A binder to this archaeal polyketide cyclase must cover a surface rich in aromatic and aliphatic side chains while accommodating the polar and charged groups among them. The binder here is a nanobody. All structures and binding outcomes described are computational predictions, not measurements.

Target sequence: MVNVFNLTMIEKTFEIRARPEKIWSIIADRQGIPKLQPNILEVEVDPPGLASVGQKFTFTYRIWGREVKVFGEHVEVIPHRMLKSKQLPQGMFKGFEDTMKLEGFDHLTRVTTMG

Starting nanobody: QVQLVESGGGLVQAGGSLRLSCAVSGRIDGNPPLGWFRQAPGKEREFVATIVEFLNMPLYADSVKGRFTISRDTAKNMVFLQMNSLKIEDTALYYCAVELPRNPLLNSITGEPDYWGQGTQVTVSS

Predicted complex (target, then binder):
Amino acid sequence: MVNVFNLTMIEKTFEIRARPEKIWSIIADRQGIPKLQPNILEVEVDPPGLASVGQKFTFTYRIWGREVKVFGEHVEVIPHRMLKSKQLPQGMFKGFEDTMKLEGFDHLTRVTTMG
Amino acid sequence: QVQLVESGGGLVQAGGSLRLSCAVSGRIDGNPPLGWFRQAPGKEREFVATIVEFLNMPLYADSVKGRFTISRDTAKNMVFLQMNSLKIEDTALYYCAVELPRNPLLNSITGEPDYWGQGTQVTVSS
């Protein structure tokens, strides 16, 4: 028995004072994320451009002095509303899937993440 | 205000095992990086293990890989370190650490711990 992870579905909800389209323009531009998060050193995508179904990505993180590469693919993309991605298995890790949903209310957007 | 309380340290013979526990009290949103560092006498504090918050994936220092196993009970805000095949070189004060996210939209963190426990002593004898 080697490196068993207990996967738990965790749902978090919070609100942002911005329209869903503005939030989407930030999260769907995966290659732009390192400019916003110093611990994310690099993001590569294929094909280039905004998040799309089947787009593959590689994130390079620095966490507590360690560099970690994470590989994944966007599996469902509904512009301004939902982004679902899966993280590919790496060695002993089985991978997992996460979902981000955006719901607009006047000048607020409710963001729900499930992973 | 976040507090971390370690337990499970003690004296053990080389080749033995210990299990460390860390209870996190206070408000913790999300699944932040939570894990372990250690400091031997006369040495700098060094990374041991952590679980990457949004992947639920462990990271280990090379010196402990294959011997130590980190695990987490997210519902109870606890992390554990199972230490097997202990060596004299593992003797150290073991610290629990956590980094809280700054922006949940992007899992925005700095990549350095924010809070530390007081430590639990692990002593490995021959």

Numbering runs sequentially along each chain, without an antibody scheme. Initially, the nanobody surrounds the target's loop residue Trp64 with Pro33, Phe37, Phe47, Thr50, Ala97, Glu99 and Pro113. CDR2 lies against target Tyr61, Ile63, Val68 and Val70, while CDR3 reaches a hydrophobic patch of helix and strand residues. Each trial mutates the nanobody and is compared with the parent sequence, the best design up to that point.

## Trial 1

With F54H and L55M in CDR2, predicted binding is unchanged. Position 54 trades target Tyr61 for Phe96, and Met55 keeps the leucine's contact with target Val70 while reaching Gln87 and Phe96. The rearranged packing brings no net gain, and the parent sequence stays.

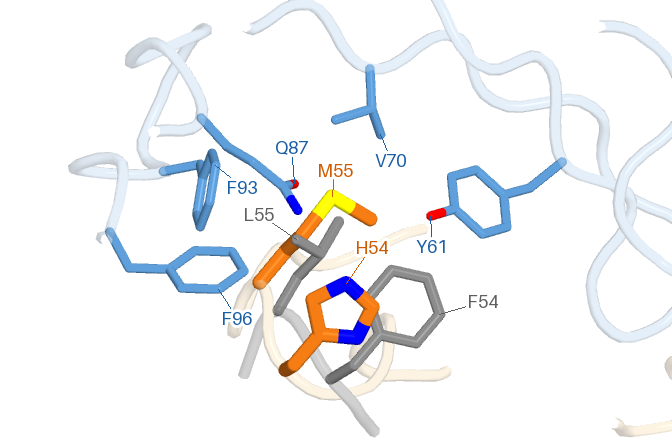
F54H and L55M near target Tyr61, Val70, Gln87 and Phe96, with old side chains gray, new ones orange and target residues blue. Dashes in these pictures mark polar contacts in a single prediction; the discussion ignores those that don't recur across predictions.

## Trial 2

G35L in CDR1 and P113I in CDR3 are together predicted to be damaging. In the parent sequence, Gly35 grazes target Trp64 and Pro113 rests against it. The variant cannot be placed reliably on the target and is dropped. Crowding around the tryptophan is a plausible cause, though neither mutation is tested alone.

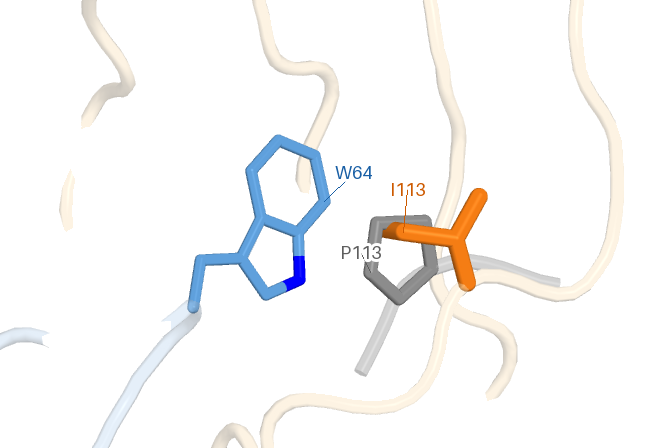
P113I beside target Trp64, with the variant superimposed on the parent's pose.

## Trial 3

The pairing of P33G in CDR1 with I109L in CDR3 is predicted to be tolerated, without gain. Gly33 gives up most of the proline's contact with target Trp64, and Leu109 exchanges packing on target Asn39 for a hydrogen bond between the backbones. New contacts from Leu59 to target Ile63 and from Thr110 to target Arg62 may compensate. Neither mutation is kept.

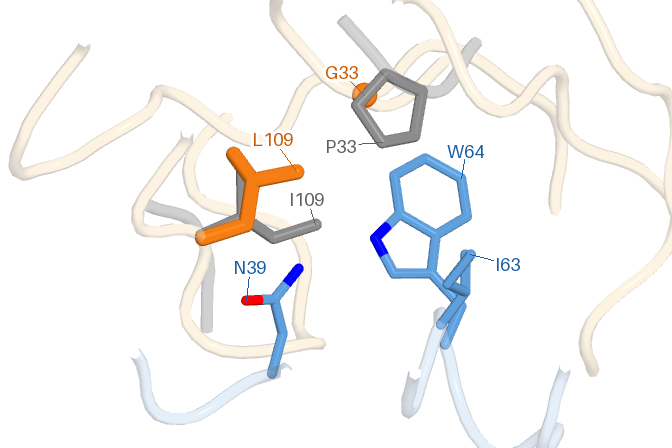
P33G and I109L with target Asn39, Ile63 and Trp64.

## Trial 4

L59I in CDR2 leaves predicted affinity level. Isoleucine retains the leucine's contact with target Val68 and adds Arg66. Either isomer apparently suits this strand surface, and Leu59 remains.

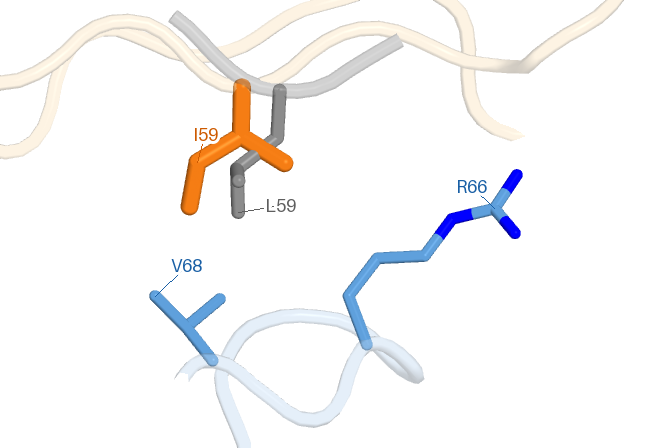
L59I beside target Arg66 and Val68.

## Trial 5

When G35E in CDR1 is combined with N107E in CDR3, predicted affinity falls sharply. Gly35 previously lay at the edge of target Trp64, and Asn107 made a backbone hydrogen bond to target Gln37. The variant has no dependable binding geometry and is discarded. Together with trial 2, this suggests little room at position 35, although Glu107 could also be responsible.

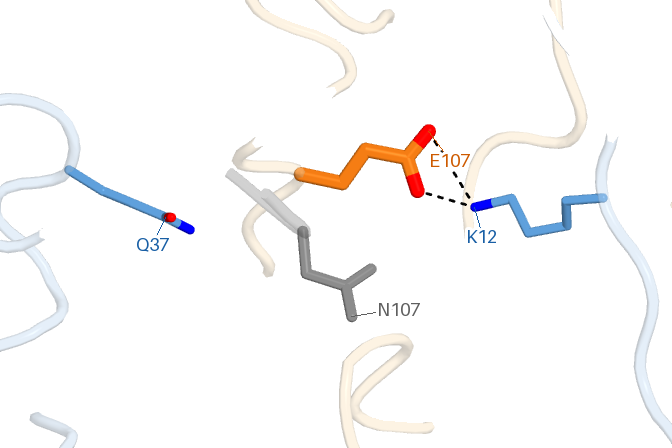
N107E with target Lys12 and Gln37.

## Trial 6

Predicted binding holds steady with L106F and I109L in CDR3. Phe106 preserves the contact with target Leu36 and the backbone hydrogen bond to Gln37, and spreads onto the target's helical Ile26, Ile27 and Ile33. Leu109 adds a backbone hydrogen bond to target Asn39. However, Leu55, Met57 and Ser108 lose contacts with target Val70, Phe93 and Gln37, respectively, perhaps cancelling these gains. The parent sequence is retained.

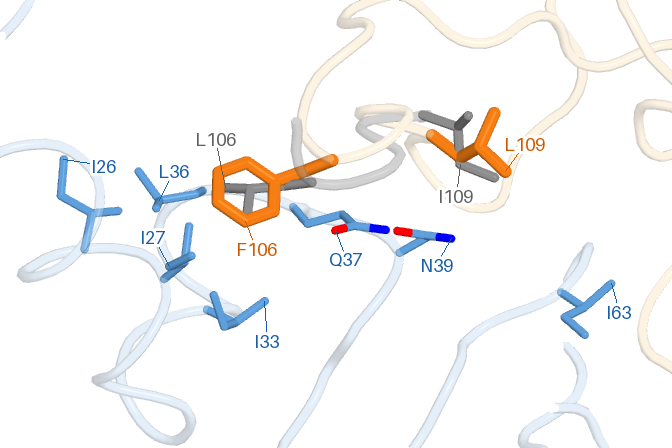
L106F and I109L with target Ile26, Ile27, Ile33, Leu36, Gln37 and Asn39.

## Trial 7

With P33V in CDR1 and N56R in CDR2, predicted affinity rises. Valine takes over the proline's packing on target Trp64. Asn56 only brushed target Phe5 and Asn6, whereas Arg56 lies against Phe93 and Phe96, whose rings can suit its long chain and flat, cationic tip. Hydrogen bonds also appear from Asn31 to target Lys12 and from the Leu55 backbone to target Gln87. Both mutations enter the parent sequence, their separate contributions unresolved.

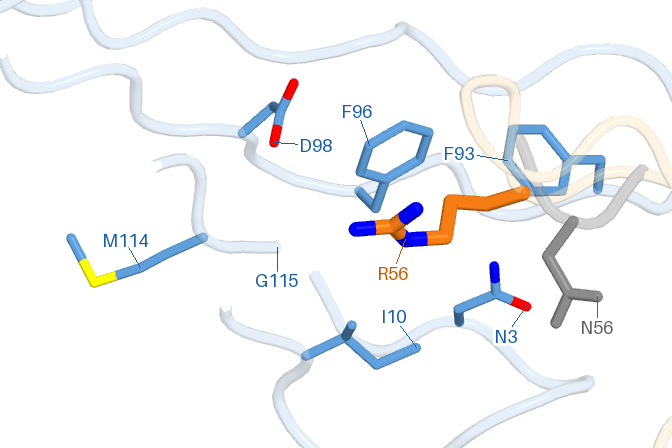
N56R with nearby target residues including Phe93 and Phe96.

## Trial 8

G30S in CDR1 and M57R in CDR2 are jointly computed to be favorable. Ser30 keeps the glycine's backbone hydrogen bond to target Lys12. Arg57 packs against target Phe93, as methionine did, and adds hydrogen bonds to Gln87 and Gln90, while Leu55 loses its bond to Gln87. Arginine plausibly serves both the aromatic and polar parts of this surface, though its effect is not isolated. Both mutations are carried forward.

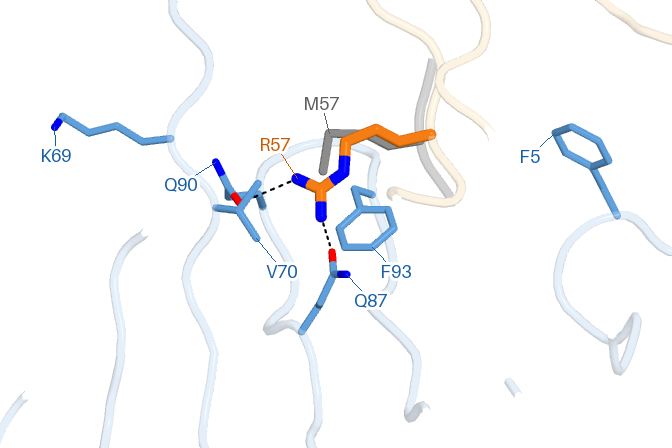
M57R with target Gln87, Gln90 and Phe93.

## Trial 9

Predicted binding is improved by P104L in CDR3. Both proline and leucine contact target Phe14, but leucine may cover the ring better or free the loop to settle. The gain comes despite Ser30 and Asn31 losing their hydrogen bonds to target Lys12. Leu104 joins the parent sequence.

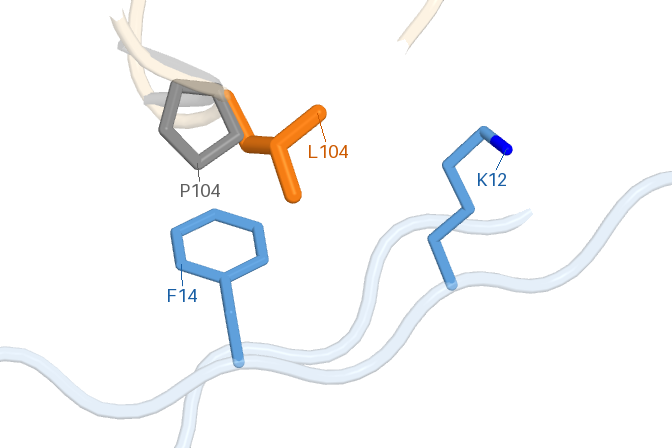
P104L near target Lys12 and Phe14.

## Trial 10

P58T in CDR2 with I109V in CDR3 is computed to be neutral. Thr58 lacks the proline's consistent contact with target Phe5. Ile109 now touches both Asn39 and Ile63 of the target, but valine reaches only Asn39. Meanwhile, Val33 picks up target Ile63 and the hydrogen bonds to target Lys12 return. The pair is not adopted.

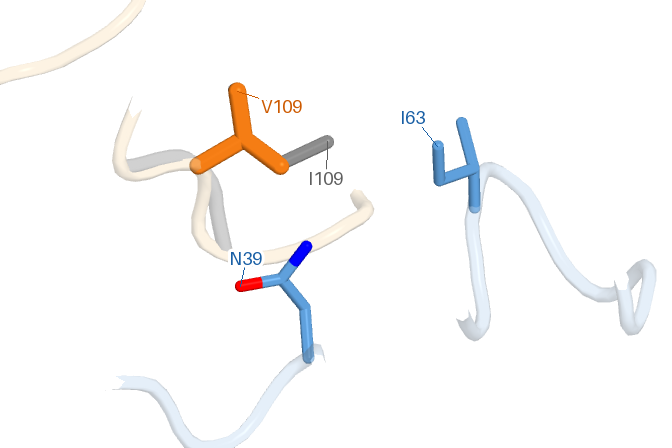
I109V, made alongside P58T, with target Asn39 and Ile63.

## Trial 11

On its own, I109V is expected to hurt. The side chain, one carbon shorter, again keeps target Asn39 and loses Ile63, and no new contacts appear. The compensating contacts seen alongside P58T may have masked this cost in trial 10. Ile109 stays.

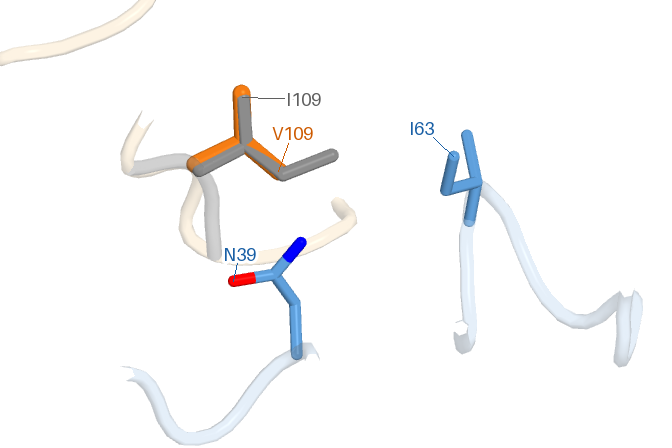
I109V alone, with target Asn39 and Ile63.

## Trial 12

Predicted binding is reduced by F54Y in CDR2. Tyrosine packs against target Tyr61 just as phenylalanine does, and Ser30 regains its bond to target Lys12, so the contacts do not explain the decline. Polarity alone is a doubtful reason, since histidine was tolerated in trial 1. Phe54 is retained.

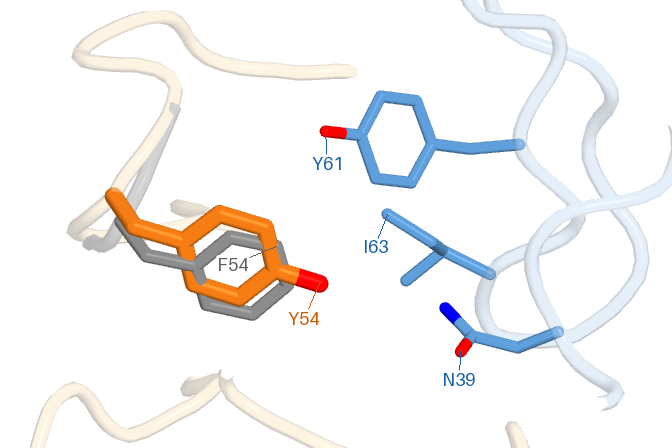
F54Y with target Asn39, Tyr61 and Ile63.

## Trial 13

The combination of V33L in CDR1 and L105F in CDR3 is computed to be unfavorable. Leu33 still meets target Trp64, and Phe105 touches the same target residues as leucine: Phe14, Ile16, Ile23, Ile27 and Met100. Leu59 gains target Ile63, but Ile109 loses it, and Ser108 loses a hydrogen bond to target Gln37. Extra bulk at either position may displace CDR3. Both mutations are set aside.

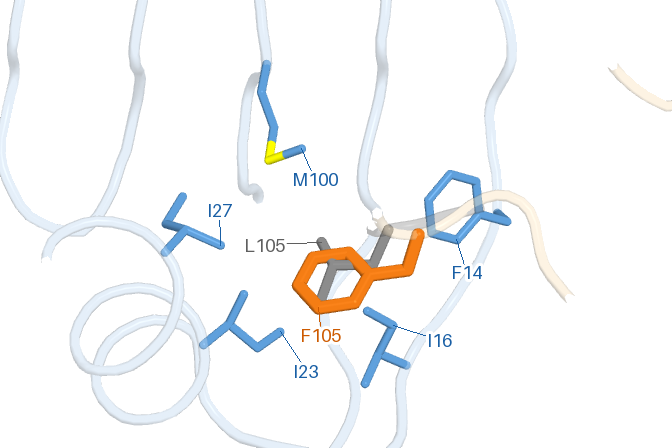
L105F among target Phe14, Ile16, Ile23, Ile27 and Met100.

## Trial 14

V33P and R56N restore two starting residues, and predicted affinity falls steeply. Pro33 still contacts target Trp64. Asn56 keeps the arginine's contact with target Phe96 and adds backbone-mediated hydrogen bonds with Gln87 and Leu88. However, Leu55 shifts from target Tyr61 and Val70 to Val68, and Asn31 leaves target Lys12. The new bonds apparently cannot offset this rearrangement. Val33 and Arg56 stay, again supported only as a pair.

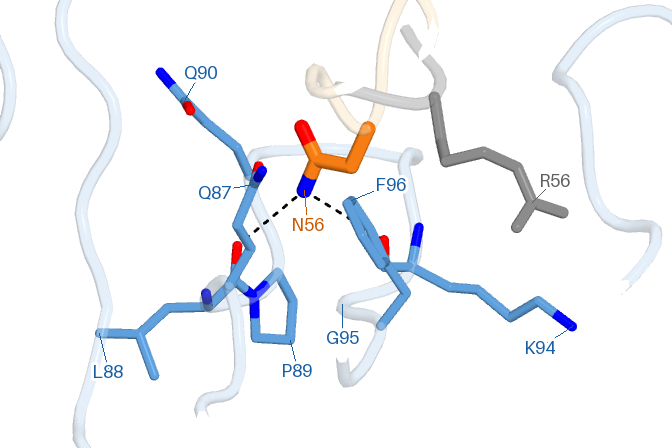
R56N near target Gln87, Leu88 and Phe96, with the parent superimposed on the variant's pose.

## Trial 15

F54I and R57Y in CDR2 are predicted to be highly damaging. Ile54 remains on target Tyr61 and Tyr57 on target Phe93, but the arginine's hydrogen bonds to Gln87 and Gln90 vanish. Asn31, Ser108 and Ile109 also lose contacts. The missing bonds are a likely contributor, although Ile54 may share responsibility. The parent sequence is retained.

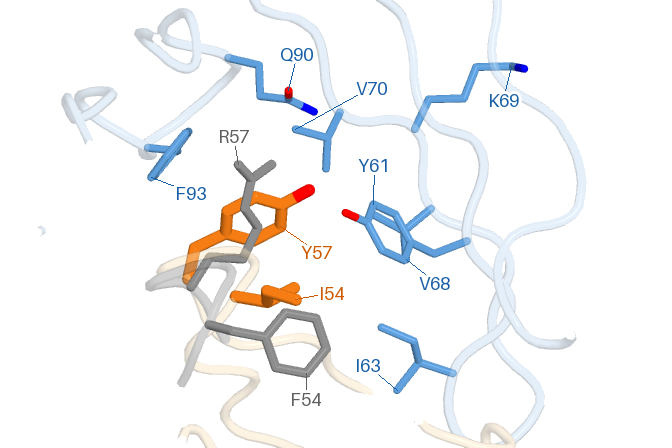
F54I and R57Y with target Tyr61, Gln90 and Phe93.

## What the target favors

The best design is the trial 9 variant, carrying G30S, P33V, N56R, M57R and P104L. Its interface is modelled with confidence, and its predicted binding is greatly improved over the start.

Final nanobody: QVQLVESGGGLVQAGGSLRLSCAVSGRIDSNPVLGWFRQAPGKEREFVATIVEFLRRPLYADSVKGRFTISRDTAKNMVFLQMNSLKIEDTALYYCAVELPRNLLLNSITGEPDYWGQGTQVTVSS

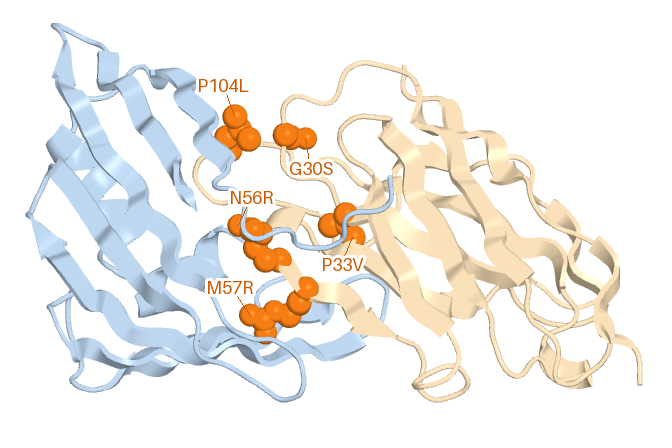
The final complex, with the target pale blue, the nanobody pale orange and the mutated side chains as orange spheres.

The predictions favor enclosing target Trp64 with nanobody Val33, Phe37, Phe47, Thr50, Ala97 and Pro113, with hydrogen bonds from Glu99 and the Gly111 backbone. Nearby, nanobody Asp62 forms a salt bridge with target Arg66.

In CDR2, they favor Phe54 against target Tyr61 and arginines at 56 and 57, which contact the target's Phe96 and Phe93, with Arg57 also bonding to Gln87 and Gln90. In CDR3, they favor aliphatic side chains: Leu104 on target Phe14, Leu105 in the adjoining hydrophobic patch, and Ile109 long enough to reach target Ile63.

The predictions argue against Tyr54 and Val109 as single mutations. Evidence from pairs also discourages enlarging Gly35, adding bulk at 33 and 105 together, and replacing either arginine. Additional contacts alone, as with Ile59 or Phe106, do not ensure higher predicted affinity.